# Redesigning a minibinder against a Kazal-like domain

The target is a Kazal-like domain-containing protein from Nematostella vectensis.

Target sequence: MPITDSSSNSPCATKVCTSPPHSVCKPVGGVPKCVCPSSCPSFRAVKCGSDGVLYDNQCKMEQAACVKNMTITETPRKSCTG

Starting binder, 79 residues: SNSPTLDQARDLRAWLRQNSNLTRNQIRNIRDWPREVREAIADGSLKAAMLAAGATEAEYRRILREILRILDEIEAMLS

Computed backbone of the complex, before any changes:
């Protein structure tokens, strides 16, 4: 059975993105590519990342982890205030 | 005139309409926000903040009705 994408012939049908973190597979020029989240909601539910940065919400923290290609986990708020 | 809470509710609703492939962790994290808003309504802190920012009682009640309607929609999309 030939491998097909979710839209019939996507090169992403069998691609599992493990790096960067939180990336998803998208066809780019017919090639499977792991891409980072392009948008997040704007609501404020502040998270302190293990990188010492305050993020407006979880989506923003995951987006940053993906863009930076690093693991960022939630840490106590005091870790971000110095 | 919109409140920041109403603006955020409208933005989240629109974002959820465009982003249907959420992981369980994403749903859990997003669900905390409408719960927190309902808590702020129940304990009076949303009203206090809006009146302090210059809203009238009538404006607060109008905005509150819209917020509650949108929260119902968001919670349904996350269920």
């Amino acid at each position: 059975m030939p491998i097909t994408d979710s839209s019939s012939n996507s090169p992403c049908a069998t691609k599992v993105c493990t790096s960067p973190p939180h990336s998803v597979c998208k066809p780019v020029g017919g090639v499977p590519k792991c891409v980072c989240p392009s948008s997040c909601p704007s609501f404020r539910a502040v998270k302190c990342g293990s990188d010492g940065v305050l993020y407006d919400n979880q989506c923003k923290m995951e987006q940053a982890a993906c863009v930076k290609n690093m693991t960022i986990t939630e840490t106590p708020r005091k870790s971000c205030t110095g | 005139s919109n409140s920041p809470t109403l603006d955020q509710a409208r933005d989240l609703r629109a974002w959820l309409r465009q982003n249907s492939n959420l992981t369980r962790n994403q749903i859990r994290n997003i669900r905390d926000w409408p719960r927190e808003v309902r808590e702020a309504i129940a304990d009076g802190s949303l009203k206090a903040a809006m009146l302090a920012a210059g809203a009238t009682e009538a404006e607060y009640r109008r905005i509150l009705r819209e917020i509650l309607r949108i929260l119902d929609e968001i919670e349904a999309m996350l269920s």

The structures and binding changes described here are all computed, by a model that scores predicted interfaces; none is measured.

## Round 1: D11→E, L12→M, N19→T, I30→M

What happens when D11 and L12 on the binder's helix 1, N19 in the loop after it, and I30 on helix 2 all change at once, each to a fairly similar residue?

Result: the variant underperforms the starting design in silico by a wide margin, and the start remains the running best. In the start, D11 hydrogen-bonds to the target's S42, side chain and backbone, L12 packs against the target's P41 and F43, and I30 also packs on F43. N19 has only a marginal contact with S39. The variant has no confident predicted placement, so its new contacts can't be read. Glutamate keeps D11's charge but is longer, which may suit S42 less well, though four mutations share the outcome.

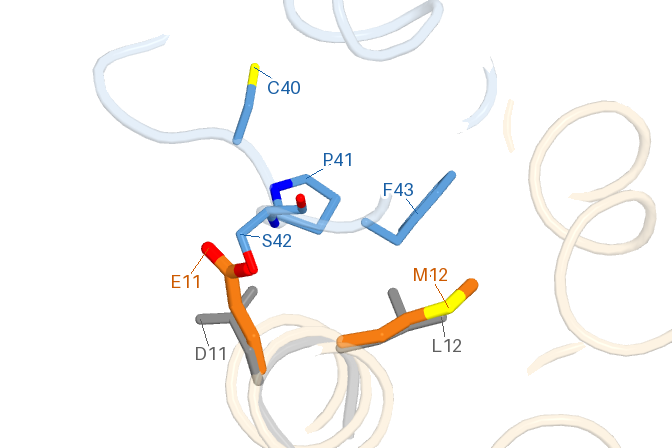
D11→E and L12→M near the target's C40, P41, S42 and F43, laid onto the earlier design's pose, with old side chains gray, new ones orange and target residues blue. Dashes in these pictures mark polar contacts in a single prediction; only those that persist from model to model count as bonds in the text.

## Round 2: L12→M, W33→M

Can methionine, flexible and still hydrophobic, replace both L12 on helix 1 and W33 on helix 2?

Result: the double mutant underperforms in silico, again by a wide margin, and is set aside. L12 packs on the target's P41 and F43 in the running best, and W33 packs on F43 from the other helix. The model finds no dependable pose with the two methionines. Both replacements are hydrophobic, so greasiness alone probably isn't enough here; W33→M also gives up an aromatic ring.

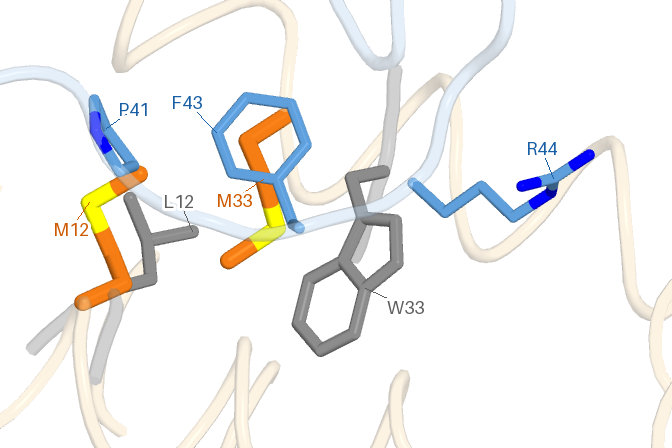
L12→M and W33→M beside the target's P41, F43 and R44.

## Round 3: L12→A, W15→L

How much side chain does helix 1 need? Here L12 shrinks to alanine and W15 becomes leucine.

Result: this pair falls far short of the running best in silico, so L12 and W15 stay. W15 hydrogen-bonds to the target's S39 and packs on C40 and P41, next to L12's contacts with P41 and F43. With both trimmed, the predicted complex is no longer confident. A likely reason is lost bulk, along with a hydrogen bond that leucine's side chain cannot make.

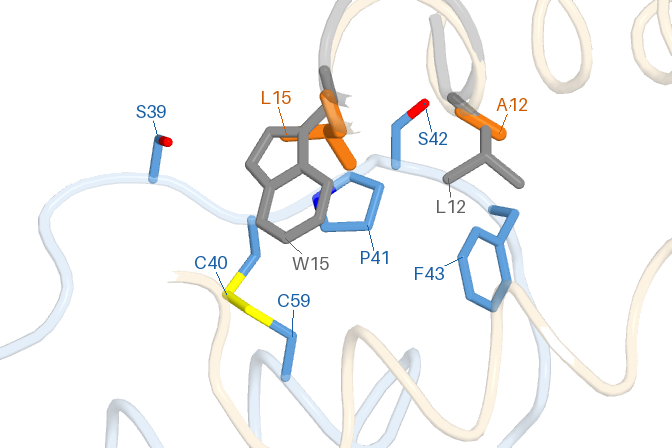
W15→L and L12→A near the target's S39, C40, P41, S42, F43 and C59, laid onto the earlier design's pose.

## Round 4: Q8→E, D11→N

What if the charge moves along helix 1, with Q8 gaining a negative charge as D11 loses its own?

Result: the swap underperforms in silico, and the gap is large. The running best is still the start, where Q8 packs on the target's F43 and D11 hydrogen-bonds to S42. No trustworthy pose emerges for the variant. Asparagine is close to aspartate in size, so the missing charge at 11 may matter, but Q8→E could be equally responsible.

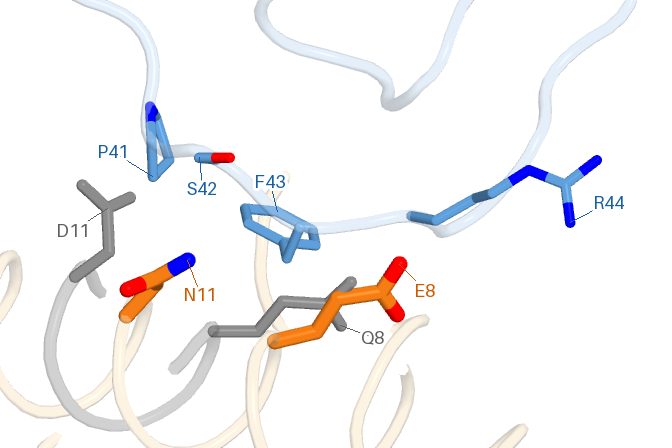
Q8→E and D11→N near the target's P41, S42, F43 and R44.

## Round 5: T5→N, Q26→I, E39→R

Can positions without a steady target contact be put to use? T5 is on helix 1, while Q26 and E39 are on helix 2.

Result: the triple mutant outperforms the start in silico and becomes the running best, carrying all three mutations forward. I26 now packs on the target's Q58, C59 and E62, where Q26 had no lasting contact. N5 and R39 still touch nothing steadily. Nearby, W15 adds packing on C59, T23 gains a hydrogen bond to E62, and N25 packs on Q58. Hydrophobic I26 plausibly helps, but the round doesn't separate it from its companions.

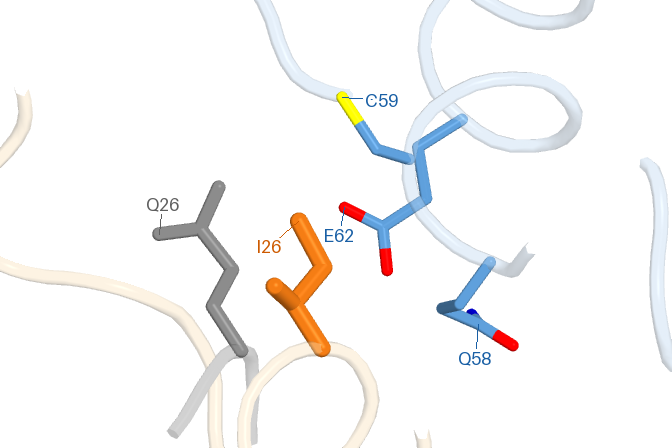
Q26→I facing the target's Q58, C59 and E62.

## Round 6: T23→S, I27→V, T56→S, D72→R

Do three conservative changes and one charge reversal add anything? T23 and T56 are in loops, I27 is on helix 2 and D72 is on helix 4.

Result: the variant outperforms the running best in silico and replaces it, so all four mutations are kept. S23 retains the hydrogen bond to the target's E62, as its hydroxyl group would allow. The other three positions have no steady target contact before or after, so the contacts don't explain the gain.

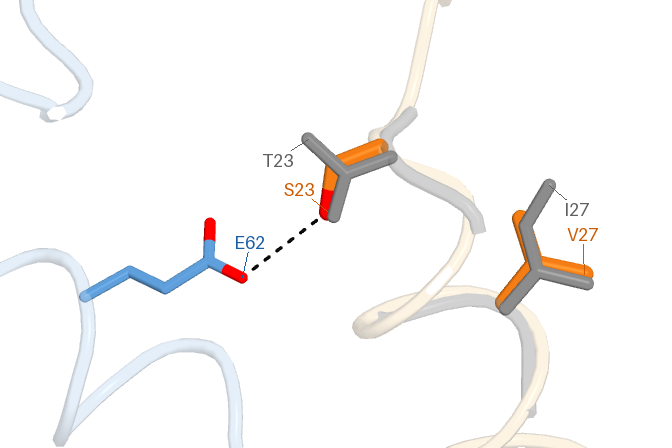
T23→S and I27→V, with the target's E62.

## Round 7: N2→I, L22→P

Can two loop positions away from the target matter? N2 is near the start of the chain, and L22 is just before helix 2.

Result: they seem to, as the double mutant outperforms the previous best in silico and takes its place with both mutations. Neither position has a steady target contact in either version. Proline stiffens a backbone, which might help the loop hold its shape, but the contacts can't confirm that or divide the credit.

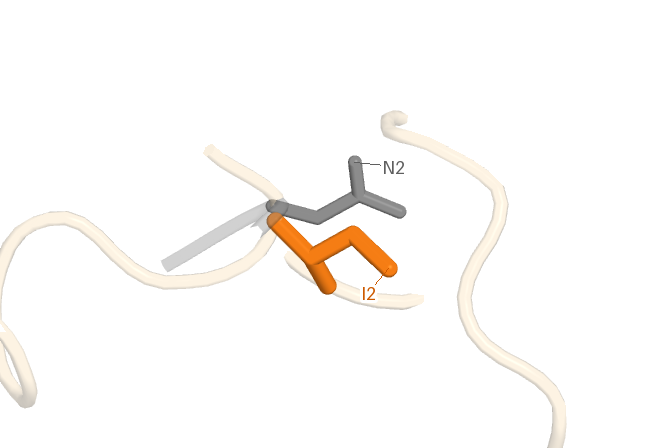
N2→I, with no target residue close enough to be drawn.

## Round 8: L12→Y, N25→Q, W33→F

Would a new aromatic ring at 12, a longer amide at 25 and a smaller ring at 33 be tolerated together?

Result: the combination underperforms in silico by a wide margin, and the round 7 design remains the running best. There, L12 packs on the target's P41 and F43, N25 on Q58, and W33 on F43. The model can't place the variant with confidence. Tyrosine is bulkier than leucine and adds a polar group, a possible problem at 12, but the blame can't be assigned.

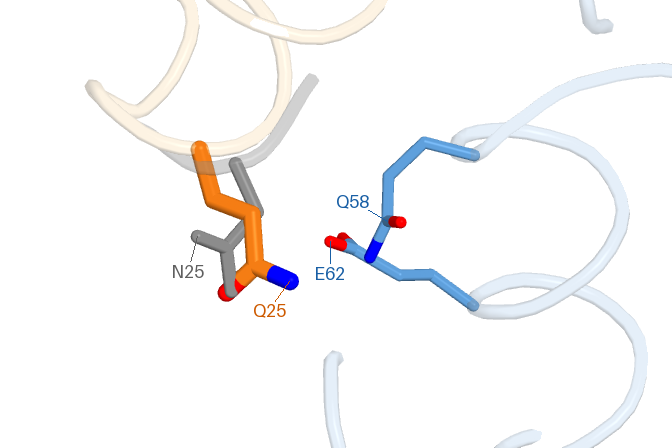
N25→Q near the target's Q58 and E62, laid onto the earlier design's pose.

## Round 9: P4→A, N29→Q, W33→F, S56→T

What if W33→F returns with N29→Q, also on helix 2, and two mutations away from the target, P4→A and S56→T?

Result: this variant underperforms in silico, plainly but not drastically, and is dropped. F33 still packs on the target's F43. Q29 keeps its hydrogen bonds to the backbone of A45 and Q58 and its packing on F43, N57 and Q58, but trades packing on K47 for A45. W15 even adds contact with S39. With the interface largely preserved, the smaller ring at 33 or the longer side chain at 29 may fit slightly less well.

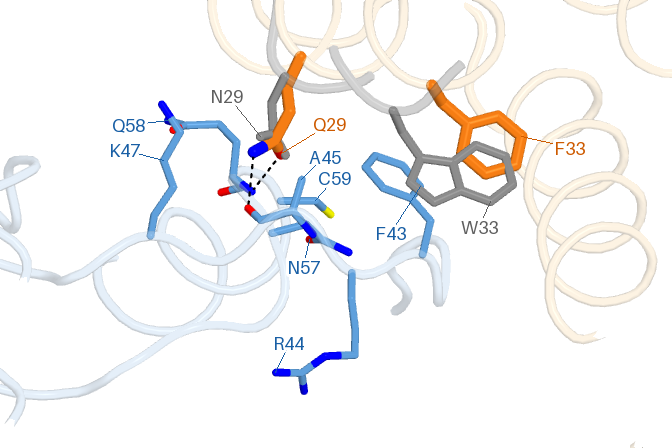
N29→Q and W33→F among the target's F43, R44, A45, K47, N57, Q58 and C59.

## Round 10: S23→D, N25→H, N29→Q, E36→Q

Can the polar residues leading into and along helix 2 be exchanged for other polar ones?

Result: the set underperforms the running best in silico by a large margin. S23 hydrogen-bonds to the target's E62, N25 packs on Q58, and N29 makes its network around A45, K47, N57 and Q58; E36 only grazes R44 and A45. The variant yields no reliable pose. S23→D puts a negative charge opposite E62, also negative, so repulsion is a reasonable suspect among the four.

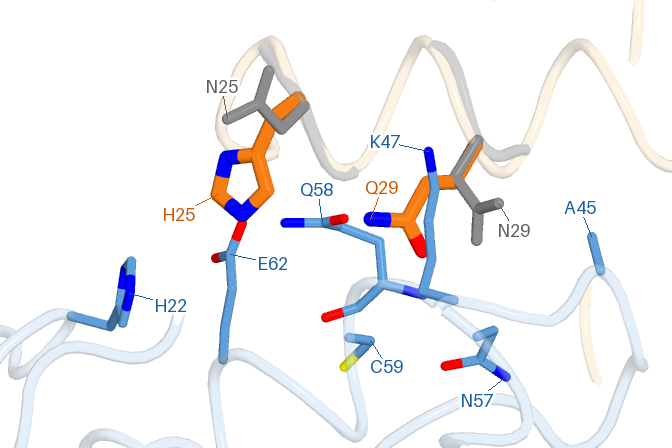
N29→Q and N25→H near the target's H22, A45, K47, N57, Q58, C59 and E62, laid onto the earlier design's pose.

## Round 11: Q8→E, D11→G, W15→Y, S23→T

What if three helix 1 contact residues change while position 23 goes back to threonine?

Result: the variant underperforms in silico, far behind the running best. It loses a confident placement, so only the old contacts can be described: Q8 on the target's F43, D11 hydrogen-bonded to S42, W15 hydrogen-bonded to the backbone of S39 and packed on C40 and P41, and S23 bonded to E62. Glycine has no side chain to replace D11's bonds, a likely part of the loss.

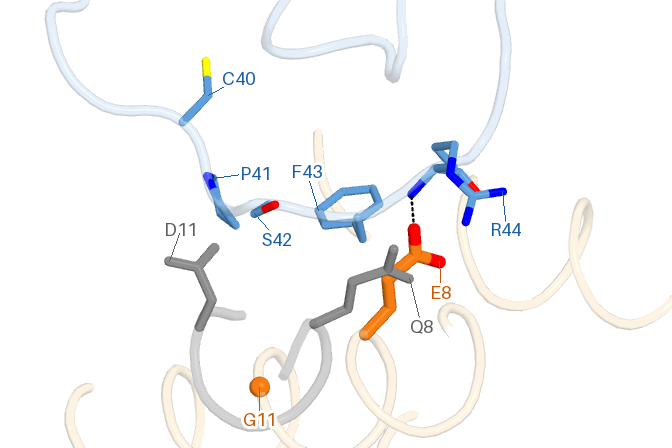
Q8→E and D11→G near the target's C40, P41, S42, F43 and R44.

## Round 12: D11→L, N25→M, E36→K

Could hydrophobic side chains at 11 and 25, plus a reversed charge at 36, grip the target better?

Result: no, the triple mutant underperforms in silico by a wide margin. The running best uses D11 to hydrogen-bond to the target's S42 and N25 to pack on Q58, and the model has no confident alternative for the variant. Leucine's side chain can't hydrogen-bond to S42, which probably hurts, though the other two mutations may contribute.

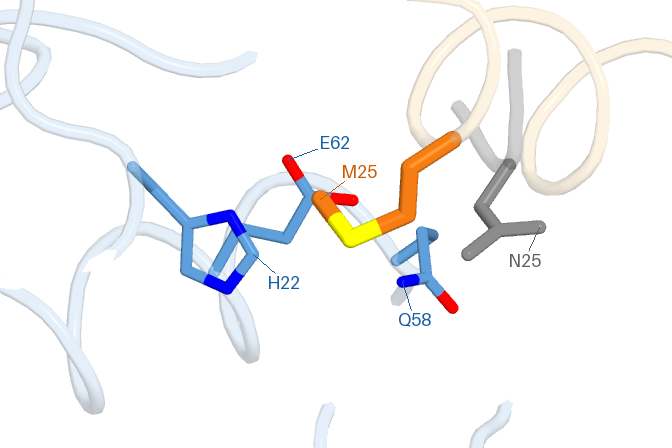
N25→M near the target's H22, Q58 and E62, laid onto the earlier design's pose.

## Round 13: D11→H, N29→A

Can histidine stand in for D11 while N29 is cut back to alanine?

Result: the pair underperforms in silico, and heavily. D11's bonds to the target's S42 and N29's to the backbone of A45 and Q58 belong to the running best; the variant's pose is too uncertain to show what replaces them. Alanine's side chain can't hydrogen-bond, so losing N29's amide is a plausible cause, alongside the change at 11.

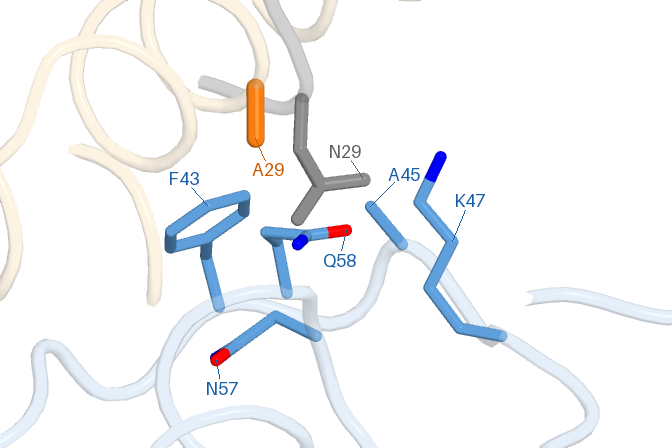
N29→A near the target's F43, A45, K47, N57 and Q58.

## Round 14: Q8→H, L12→A, I26→L, N29→E

Could a negative charge at 29 pair with the target's K47 while positions 8, 12 and 26 also change?

Result: the variant underperforms in silico by a wide margin, even though its contacts can be read this time. E29 does form a salt bridge with K47, but the hydrogen bond to A45's backbone disappears. A12 no longer packs on P41, L26 no longer reaches E62, and D11 loses its bond to S42's backbone. H8 adds S42 and W15 adds C59. The new salt bridge apparently doesn't make up for the combined losses.

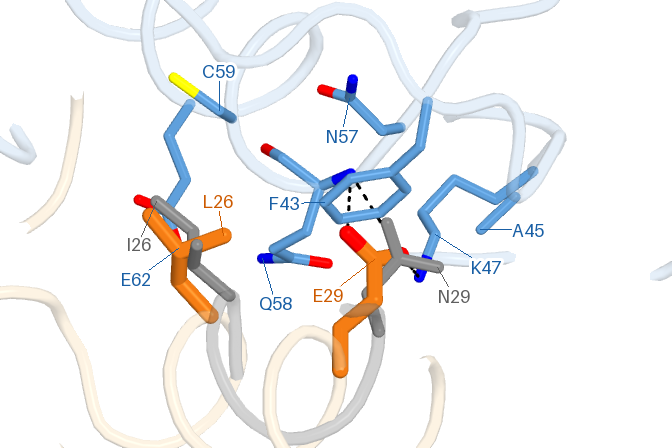
N29→E and I26→L among the target's F43, A45, K47, N57, Q58, C59 and E62.

## Round 15: N25→F, I30→L, W33→R

What does helix 2 do with an aromatic ring at 25, a reshaped I30 and a positive charge at 33?

Result: this one also underperforms in silico by a large margin. I30 and W33 both pack on the target's F43 in the running best, and N25 packs on Q58. No confident pose survives the three mutations. Arginine puts a charge where an aromatic ring met F43, perhaps the harshest of the changes.

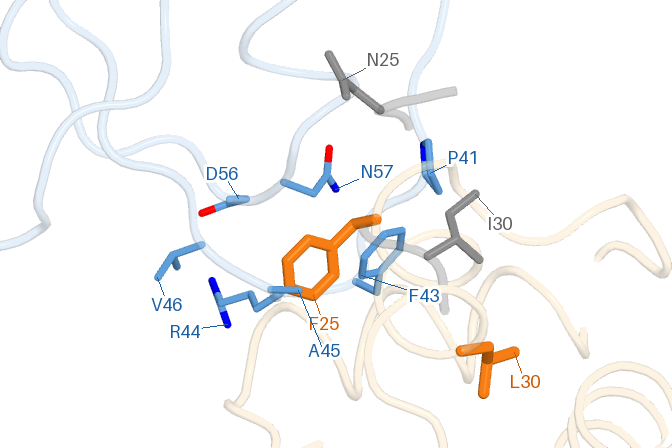
N25→F and I30→L near the target's P41, F43, R44, A45, V46, D56 and N57, laid onto the earlier design's pose.

## Round 16: D11→Y, S23→N, E36→I

Can a large aromatic residue at 11 work alongside an amide at 23 and a hydrophobic residue at 36?

Result: the variant underperforms in silico by a wide margin, leaving the running best unchanged. D11 and S23 supply hydrogen bonds to the target's S42 and E62, while E36 has only a slight contact. The modelled placement is again unreliable. Tyrosine is much bulkier than aspartate and uncharged, so it may fit poorly beside S42.

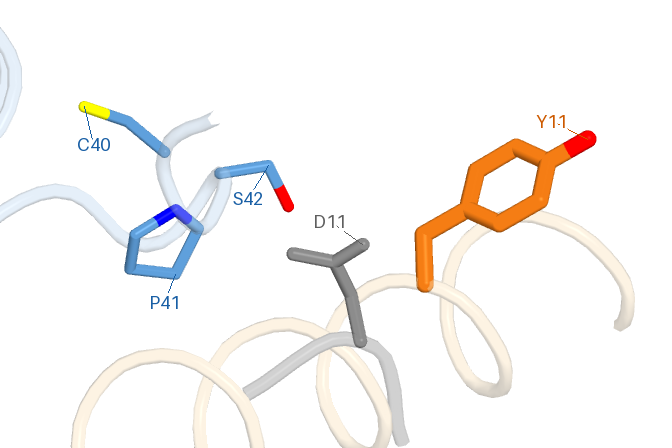
D11→Y near the target's C40, P41 and S42, laid onto the earlier design's pose.

## The final design

The best design overall is the one from round 7, which outperforms the start in silico by a wide margin. It carries N2→I, T5→N, L22→P, T23→S, Q26→I, I27→V, E39→R, T56→S and D72→R.

Final binder: SISPNLDQARDLRAWLRQNSNPSRNIVRNIRDWPREVRRAIADGSLKAAMLAAGASEAEYRRILREILRILREIEAMLS

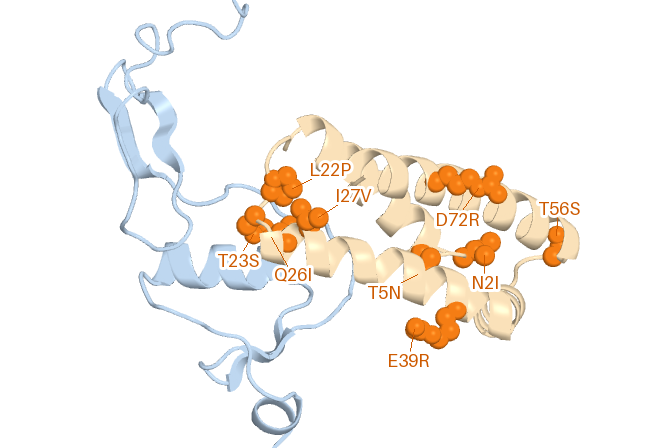
The whole final complex, with the target pale blue, the binder pale orange, and the side chains that differ from the start as orange spheres.

## What this target wants from a binder

The predictions favor a hydrophobic cluster around the target's F43: L12, I30 and W33, with Q8 alongside. Every variant that changes L12 falls far behind, whether to methionine, alanine or tyrosine. At 33, phenylalanine keeps the F43 contact in the milder setback of round 9, but tryptophan remains the better-supported choice. W15 covers C40 and P41 and also hydrogen-bonds to S39; leucine and tyrosine both appear only in variants that do much worse.

Polar positions need equal care. Aspartate is favored at 11, facing S42: six different replacements all sit in heavily underperforming variants, though never alone. Asparagine is favored at 29, where it bonds to the backbone of A45 and Q58, and at 25, beside Q58. A small hydroxyl residue at 23 suits E62, and isoleucine at 26 adds packing on Q58, C59 and E62.

What to avoid, with the doubt that comes from bundled mutations, is trimming or charging the F43 cluster, replacing D11, or trading N29's hydrogen bonds for a salt bridge to K47. Changes away from the interface can still help, as rounds 6 and 7 suggest, but the contacts don't show why.